The target is an ArnR1-like winged helix-turn-helix domain-containing protein from a Thermoproteota archaeon.

Target sequence: MRRKYRSQASIILDVLEAMNRDVRITEIMTKANLPYDRLKEILNHLLEKKLVEARKLGDSPLYSITLEGMKVRNELRKLRRLFDELGLTL

Starting minibinder: QSRDFLREFAELFQEFLRAIAERDDMSPDELRELYEAYVHGPSDEELAEVIDRFAEGLSPREARILRRMVPIMAFLRKILVQ

This is the structural model for those sequences.
């Protein structure tokens, strides 16, 4: 049965794809197409797992993908390609 | 939080397996065994053993896709879920 919404894996991949270095949460919201509260929940999990890091510049945190986050992003990219090969959407 | 991710990733693994198993030779017991190995299995070796048995019944193309999928899902389980 097909899902109506993105899988959690797909959402995590879209968030990690929206990052490189020192990115603001509003930019991630736009690129990953997520509302603030949902993105904040995901970012907190990614921070806990050390896949993303944050630093403060003024009043707003800036987010950067870590080396371990890049490894996860690469594996999620592979997973999406395998689903595509089977005609599935991740 | 981690429990929710575990369920989501186990369901993705199941969806993948069902797509491969559109052939008549995959039983409900095999699907359940693979799901349980992913969700409750203590080691990558245990998962690999189950997968190797499952892969014996697949075409060469299906087996290659499955063998690429398994290490990815095991890695993601360790990092994102556990």
């Amino acid at each position: 049965m097909r899902r109506k919404y993105r899988s959690q894996a797909s959402i995590i991949l879209d968030v990690l794809e929206a990052m490189n270095r020192d990115v603001r949460i509003t930019e991630i919201m736009t690129k990953a197409n997520l509302p603030y509260d949902r993105l904040k929940e995901i970012l907190n999990h990614l921070l806990e797992k050390k896949l993303v890091e944050a630093r403060k510049l003024g009043d707003s945190p800036l987010y950067s993908i870590t080396l371990e986050g890049m490894k996860v992003r690469n594996e999620l990219r592979k997973l999406r390609r395998l689903f595509d090969e089977l005609g599935l959407t991740l | 939080q981690s429990r929710d991710f575990l369920r989501e990733f186990a369901e993705l693994f199941q969806e993948f397996l069902r797509a491969i198993a559109e052939r008549d030779d995959m039983s409900p017991d095999e699907l359940r065994e693979l799901y349980e190995a992913y969700v409750h299995g203590p080691s990558d070796e245990e998962l690999a053993e189950v997968i190797d048995r499952f892969a014996e019944g697949l075409s060469p193309r299906e087996a290659r896709i499955l063998r690429r999928m398994v290490p990815i899902m095991a890695f993601l389980r360790k990092i994102l879920v556990q």

Every structure here is computed, and every statement about binding comes from a prediction of the interface rather than a measurement.

## Mutant 1: D4R+I79A

With D4R+I79A, predicted affinity increases over the starting design. In binder helix 1, Asp4 has no stable partner, while the new arginine sits near the target's Arg38, also positive. In helix 4, Ile79 rests against target Leu51 and Val72, which alanine only grazes, and binder Leu80 now reaches Leu51. These contacts don't clearly explain the gain, and neither mutation can claim it alone. Both are carried forward in the template, the best design so far.

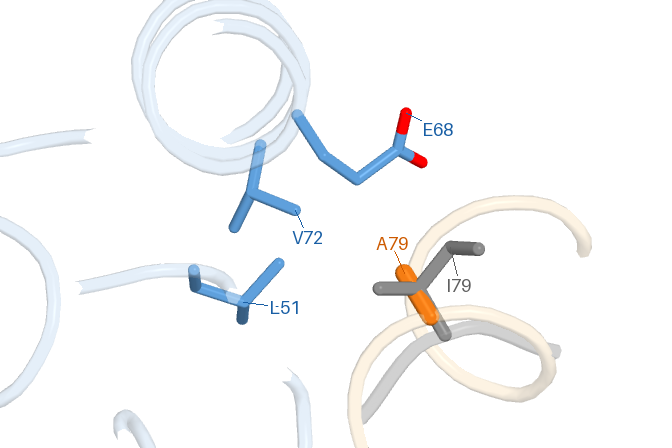
I79A beside target Leu51, Glu68 and Val72, with the old side chain in gray, the new one in orange and target residues in blue. In every panel, a dashed line is a polar contact in that particular model; the description keeps to bonds found in a majority of the models.

## Mutant 2: E15R

E15R has lower predicted affinity than the template. Glu15, in binder helix 1, forms a salt bridge with the target's Arg3. Arginine gives that up for a hydrogen bond to the backbone of target Thr89, and binder Leu12 loses touch with target Ser7. The new bond probably cannot make up for a pair of opposite charges.

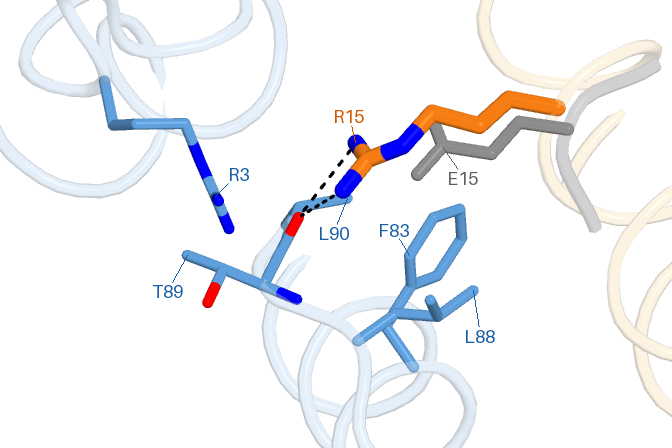
E15R with target Arg3, Phe83, Leu88, Thr89 and Leu90.

## Mutant 3: R4F+I20V

R4F+I20V leaves predicted affinity about the same. In binder helix 1, position 4 trades its closeness to target Arg38 for a ring lying against target His45, and Val20 touches target Leu86 just as isoleucine does. Removing a like-charge pairing sounds helpful, but together these mutations bring no clear benefit, and the template stays.

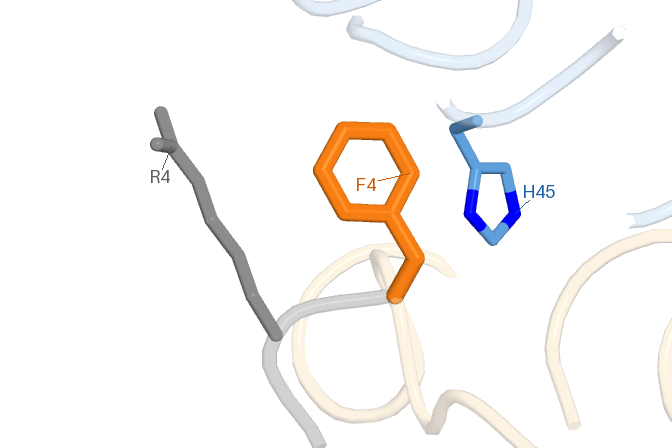
R4F next to target His45, with the old binder laid onto the new pose.

## Mutant 4: L12Y+R61Y

Predicted affinity decreases sharply with L12Y+R61Y. Leu12, in binder helix 1, nestles against target Ser7, Phe83 and Leu90. Tyrosine leaves the two hydrophobic partners and hydrogen bonds to the backbone of target Gln8 and Ala9. Binder Phe16 also loses target Leu82, and binder Leu80 loses target Leu51. Position 61, in helix 4, only skims the target either way, so Tyr12 is the likelier cause, though it is not tested alone.

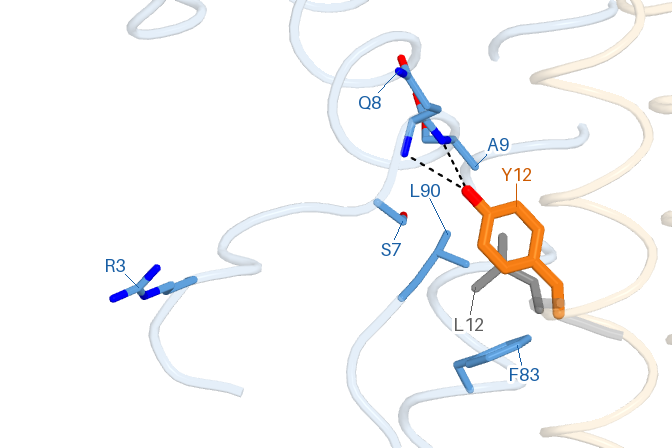
L12Y among target Arg3, Ser7, Gln8, Ala9, Phe83 and Leu90.

## Mutant 5: F16Y

F16Y makes the design less likely to bind, by the model. At this position in binder helix 1, both rings contact target Leu82, Phe83 and Leu86. Tyrosine adds only a hydroxyl, and a plausible reading is that this polar group is costly beside three greasy side chains that cannot hydrogen bond with it.

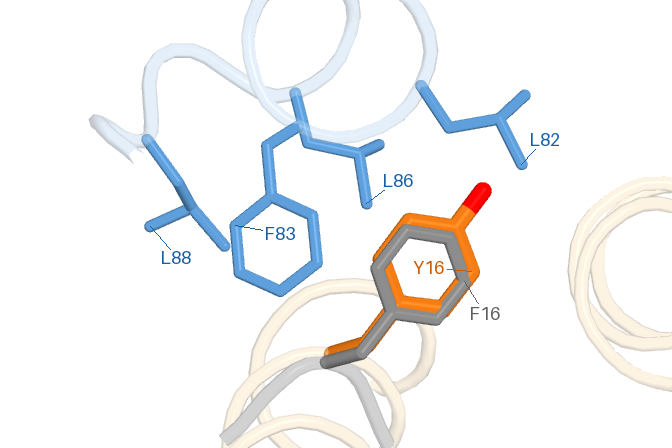
F16Y with target Leu82, Phe83, Leu86 and Leu88.

## Mutant 6: A19G+R68E

For A19G+R68E, predicted affinity is lower. Ala19, in binder helix 1, leans on target Leu88, which glycine hardly reaches. In helix 4, Glu68 still touches target Leu82 but lacks Arg68's salt bridge to target Glu85, which pairs with binder Arg64 instead. The reversed charge, the thinner packing and glycine's tendency to loosen helices could each contribute.

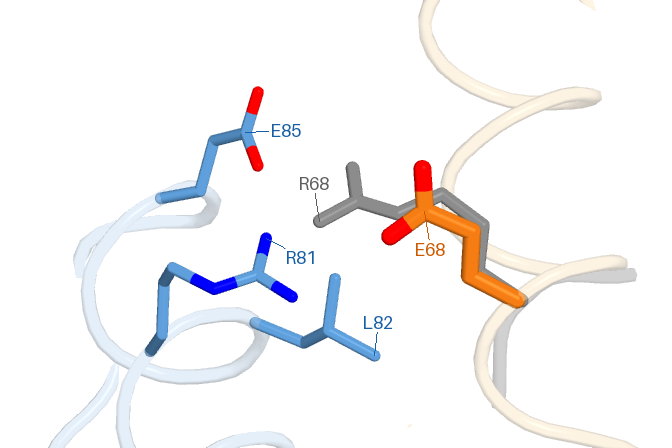
R68E near target Arg81, Leu82 and Glu85.

## Mutant 7: E8R

Predicted affinity decreases with E8R. Glu8, in binder helix 1, lies against the target's Gln8, and so does the arginine. The only other difference is that binder Arg4 no longer sits close to target Arg38, so the contacts don't explain the drop.

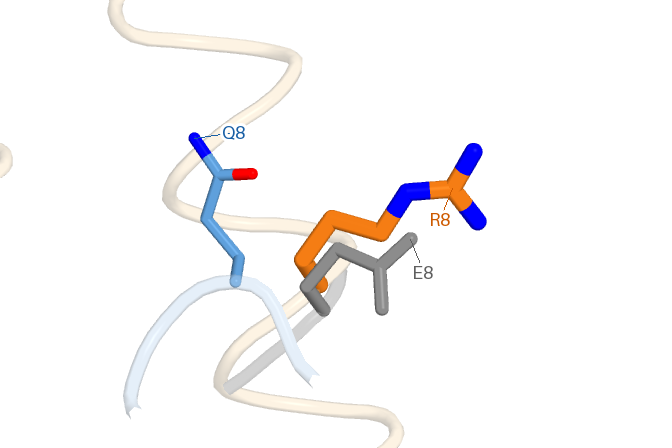
E8R beside target Gln8.

## Mutant 8: M73E

The M73E mutant is less likely to bind, according to the model. Met73, in binder helix 4, touches target Leu79, whereas glutamate finds no lasting contact. New contacts appear elsewhere, including a salt bridge from binder Arg4 to target Glu41, but they apparently do not offset swapping a hydrophobic contact for an unpaired charge.

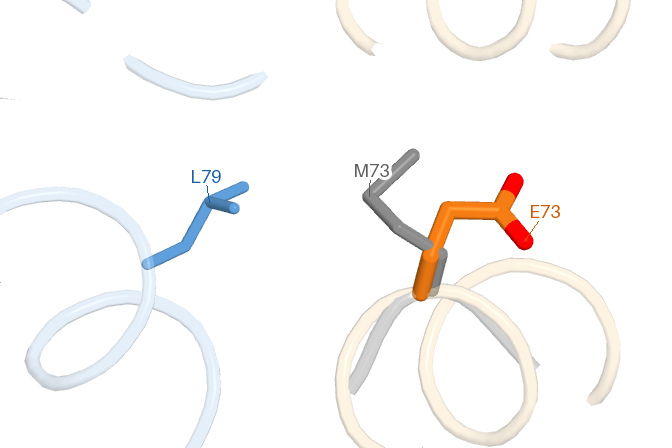
M73E beside target Leu79.

## Mutant 9: F5G+L12F

F5G+L12F gives a lower predicted affinity. In binder helix 1, Phe5 covers target Gln8, Ile12 and His45, and Leu12 meets target Ser7, Phe83 and Leu90. Neither replacement holds a consistent contact. The binder shifts on the target, and its Glu15 loses the salt bridge to target Arg3. Removing one ring may leave a gap while adding another may crowd the helix, but the two effects cannot be separated.

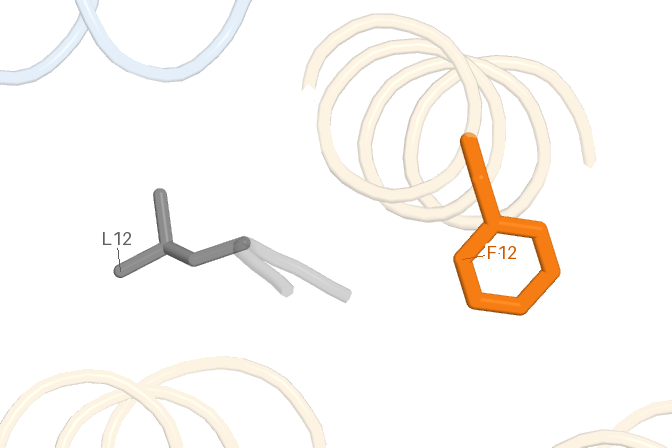
L12F with the old binder laid onto the new pose and no target residue near enough to draw.

## Mutant 10: E15M+F16I

With E15M+F16I, predicted affinity decreases. Binder Met15 touches target Phe83 but cannot form glutamate's salt bridge to target Arg3. Next door, Ile16 keeps target Phe83 and Leu86 but misses Leu82, which the phenylalanine reaches. Either loss could matter, and the broken salt bridge echoes E15R.

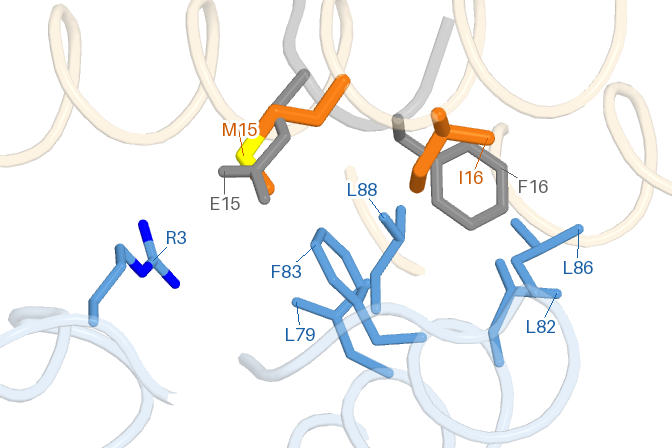
F16I and E15M with target Arg3, Leu79, Leu82, Phe83, Leu86 and Leu88.

## Mutant 11: R68N

R68N lowers predicted affinity. Asparagine preserves the contact that binder Arg68 makes with target Leu82, but it is short and neutral, and the salt bridge to target Glu85 disappears. Binder Leu12 also slips off target Ser7. Both replacements tried at position 68 keep Leu82 and lose this bridge, which suggests the positive charge is useful.

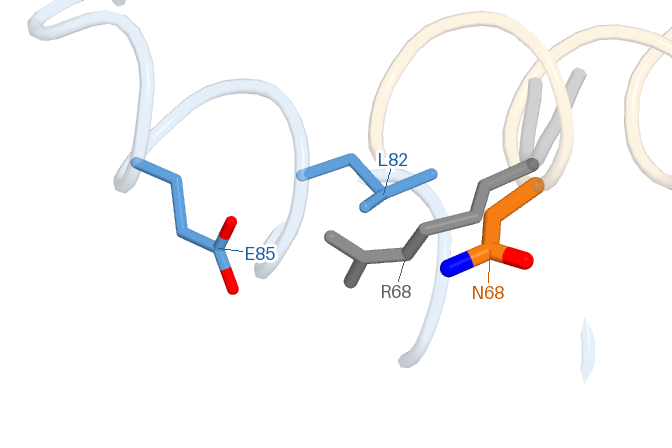
R68N with target Leu82 and Glu85.

## Mutant 12: M69E

By the model, M69E is far less likely to bind. Met69 extends from binder helix 4 into a hydrophobic cluster of target Leu79, Leu82 and Phe83. Glutamate retains only Leu82, and no other contacts change. The likely cause is the lost packing, together with the cost of drawing a charge out of water into a nonpolar site.

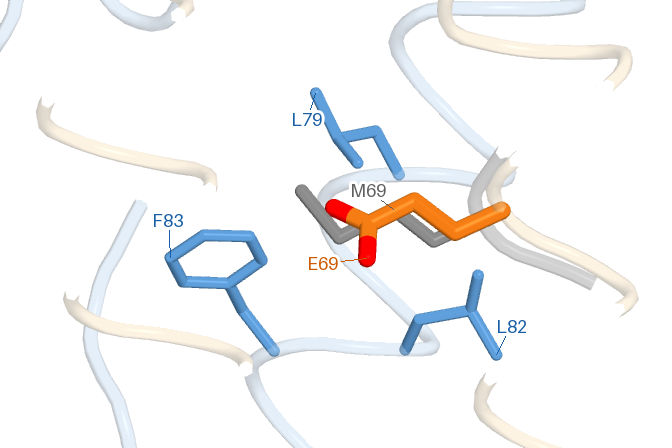
M69E facing target Leu79, Leu82 and Phe83.

## Mutant 13: L80I

Predicted affinity is essentially unchanged by L80I. Leu80, near the end of binder helix 4, touches target Ile12, Leu51 and Val72, and its backbone hydrogen bonds to target His45. Isoleucine keeps all of this except Leu51. The site seems to accept either hydrophobic shape, and the template retains leucine.

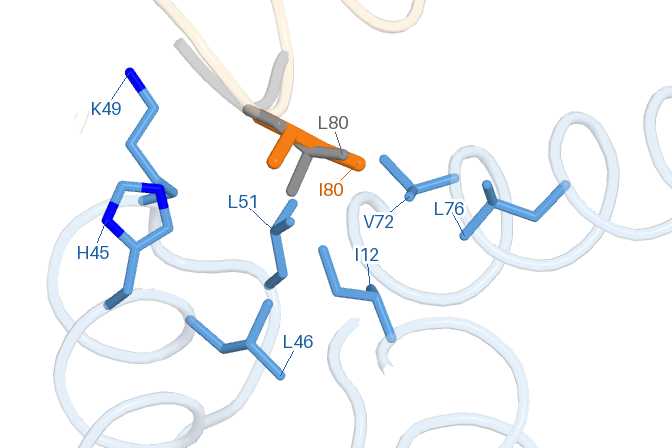
L80I among target Ile12, His45, Leu46, Lys49, Leu51, Val72 and Leu76.

## Mutant 14: F9A

F9A brings a large decrease in predicted affinity. Phe9, in binder helix 1, lies across the target's Ala9 and Ile12, and an alanine in its place holds on to neither. Contacts form elsewhere, including a hydrogen bond from binder Glu8 to the backbone of target Gln8, but they seem a poor substitute for the nonpolar surface the ring covers.

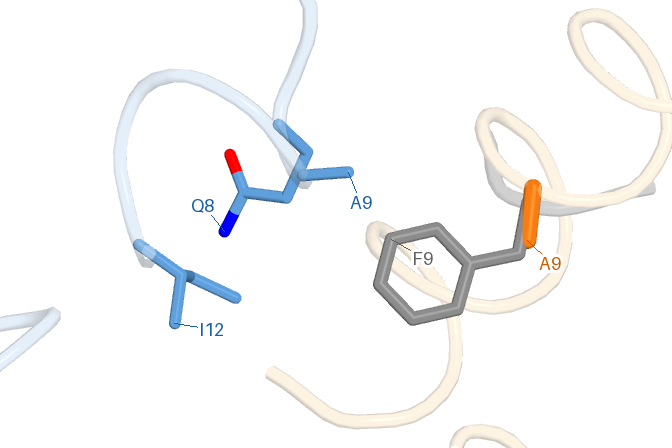
F9A with target Gln8, Ala9 and Ile12.

## Mutant 15: D44E

Predicted affinity is higher with D44E. Position 44 is in binder helix 3, where neither aspartate nor glutamate makes a stable contact with the target, so the contacts offer no explanation. Glutamate generally suits helices better and might steady the fold, but that is a guess. This mutant becomes the template.

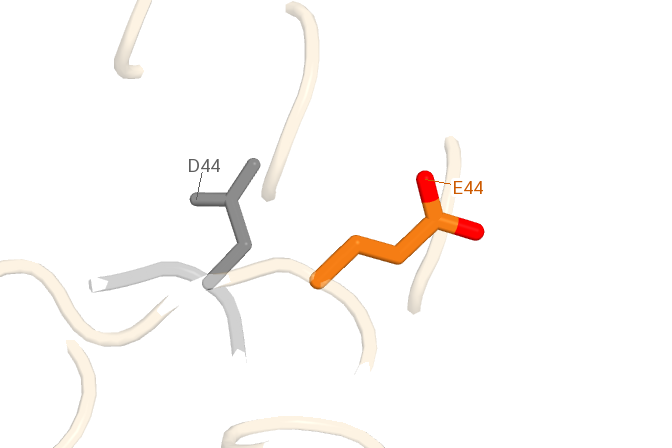
D44E, with no target residue close enough to show.

## Mutant 16: E8Y

On the new template, E8Y gives much lower predicted affinity. Like glutamate, binder Tyr8 rests against target Gln8, and binder Gln1 and Arg4 even gain polar contacts with target Glu41. None of this accounts for the decline. Tyrosine and the earlier arginine are both larger than glutamate and lack its negative charge, so size or charge may be involved.

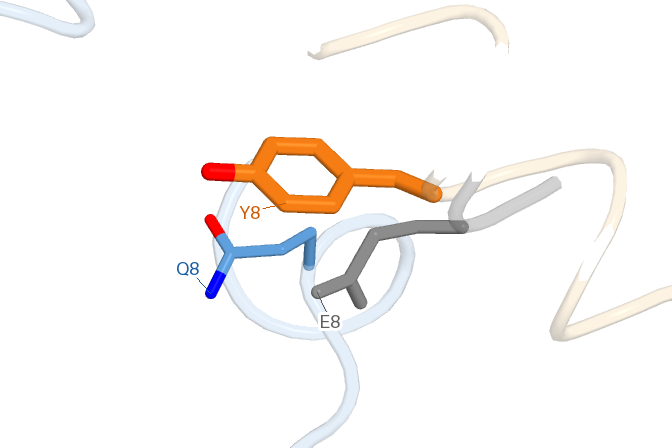
E8Y beside target Gln8.

## Mutant 17: E15R

When E15R is made on the template carrying Glu44, predicted affinity decreases steeply. Binder position 15 again exchanges its salt bridge with target Arg3 for a hydrogen bond to the backbone of target Thr89, and this time binder Met69 loses target Phe83. A drop on two templates strengthens the case that the salt bridge matters.

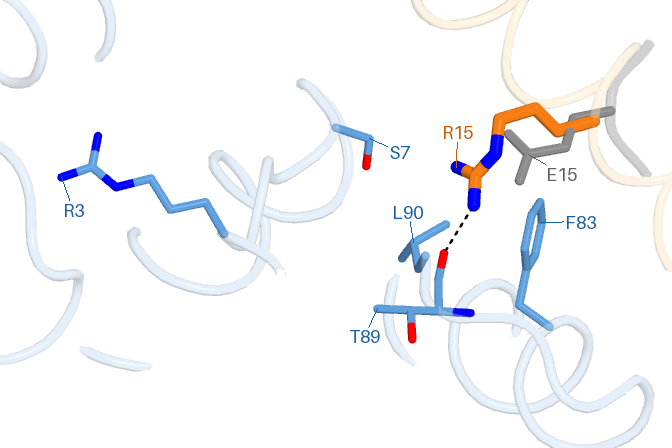
E15R with target Arg3, Ser7, Phe83, Thr89 and Leu90.

## What this target wants from a binder

The best design overall is mutant 15, which carries D4R+D44E+I79A and has a confidently modelled interface and higher predicted affinity than the start.

Final sequence: QSRRFLREFAELFQEFLRAIAERDDMSPDELRELYEAYVHGPSEEELAEVIDRFAEGLSPREARILRRMVPIMAFLRKALVQ

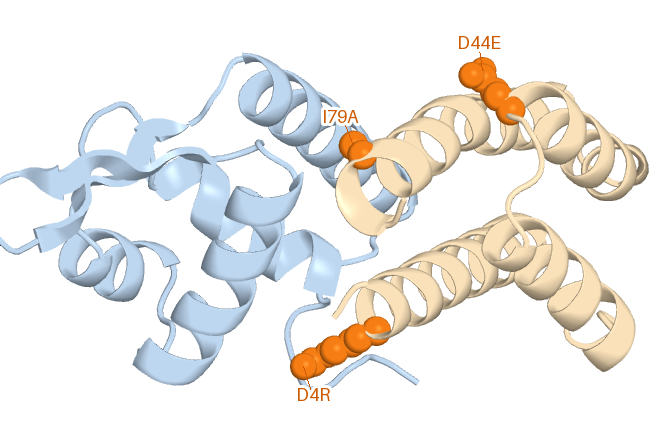
The whole final complex, with the target in pale blue, the binder in pale orange and side chains that differ from the start as orange spheres.

The predictions favor a hydrophobic face built from binder helices 1 and 4. Helix 1 does best with a large nonpolar Phe9 against target Ala9, and with Phe16, free of a hydroxyl, against target Leu82, Phe83 and Leu86. Binder Phe5 and Leu12 also look worth keeping, though they are changed only in double mutants. On helix 4, the model prefers nonpolar Met69 and Met73 around target Leu79, and accepts leucine or isoleucine at binder position 80.

Around that face, the predictions favor two salt bridges: binder Glu15 to target Arg3, and binder Arg68 to target Glu85. They also prefer glutamate at binder positions 8 and 44, and Arg4 with Ala79 over the starting pair, for reasons the contacts leave open.

The changes to avoid, by the model, are putting charged or polar groups into the hydrophobic face, trimming its phenylalanines, and neutralizing or reversing either salt bridge. Aromatic rings at binder position 12 are probably best avoided too.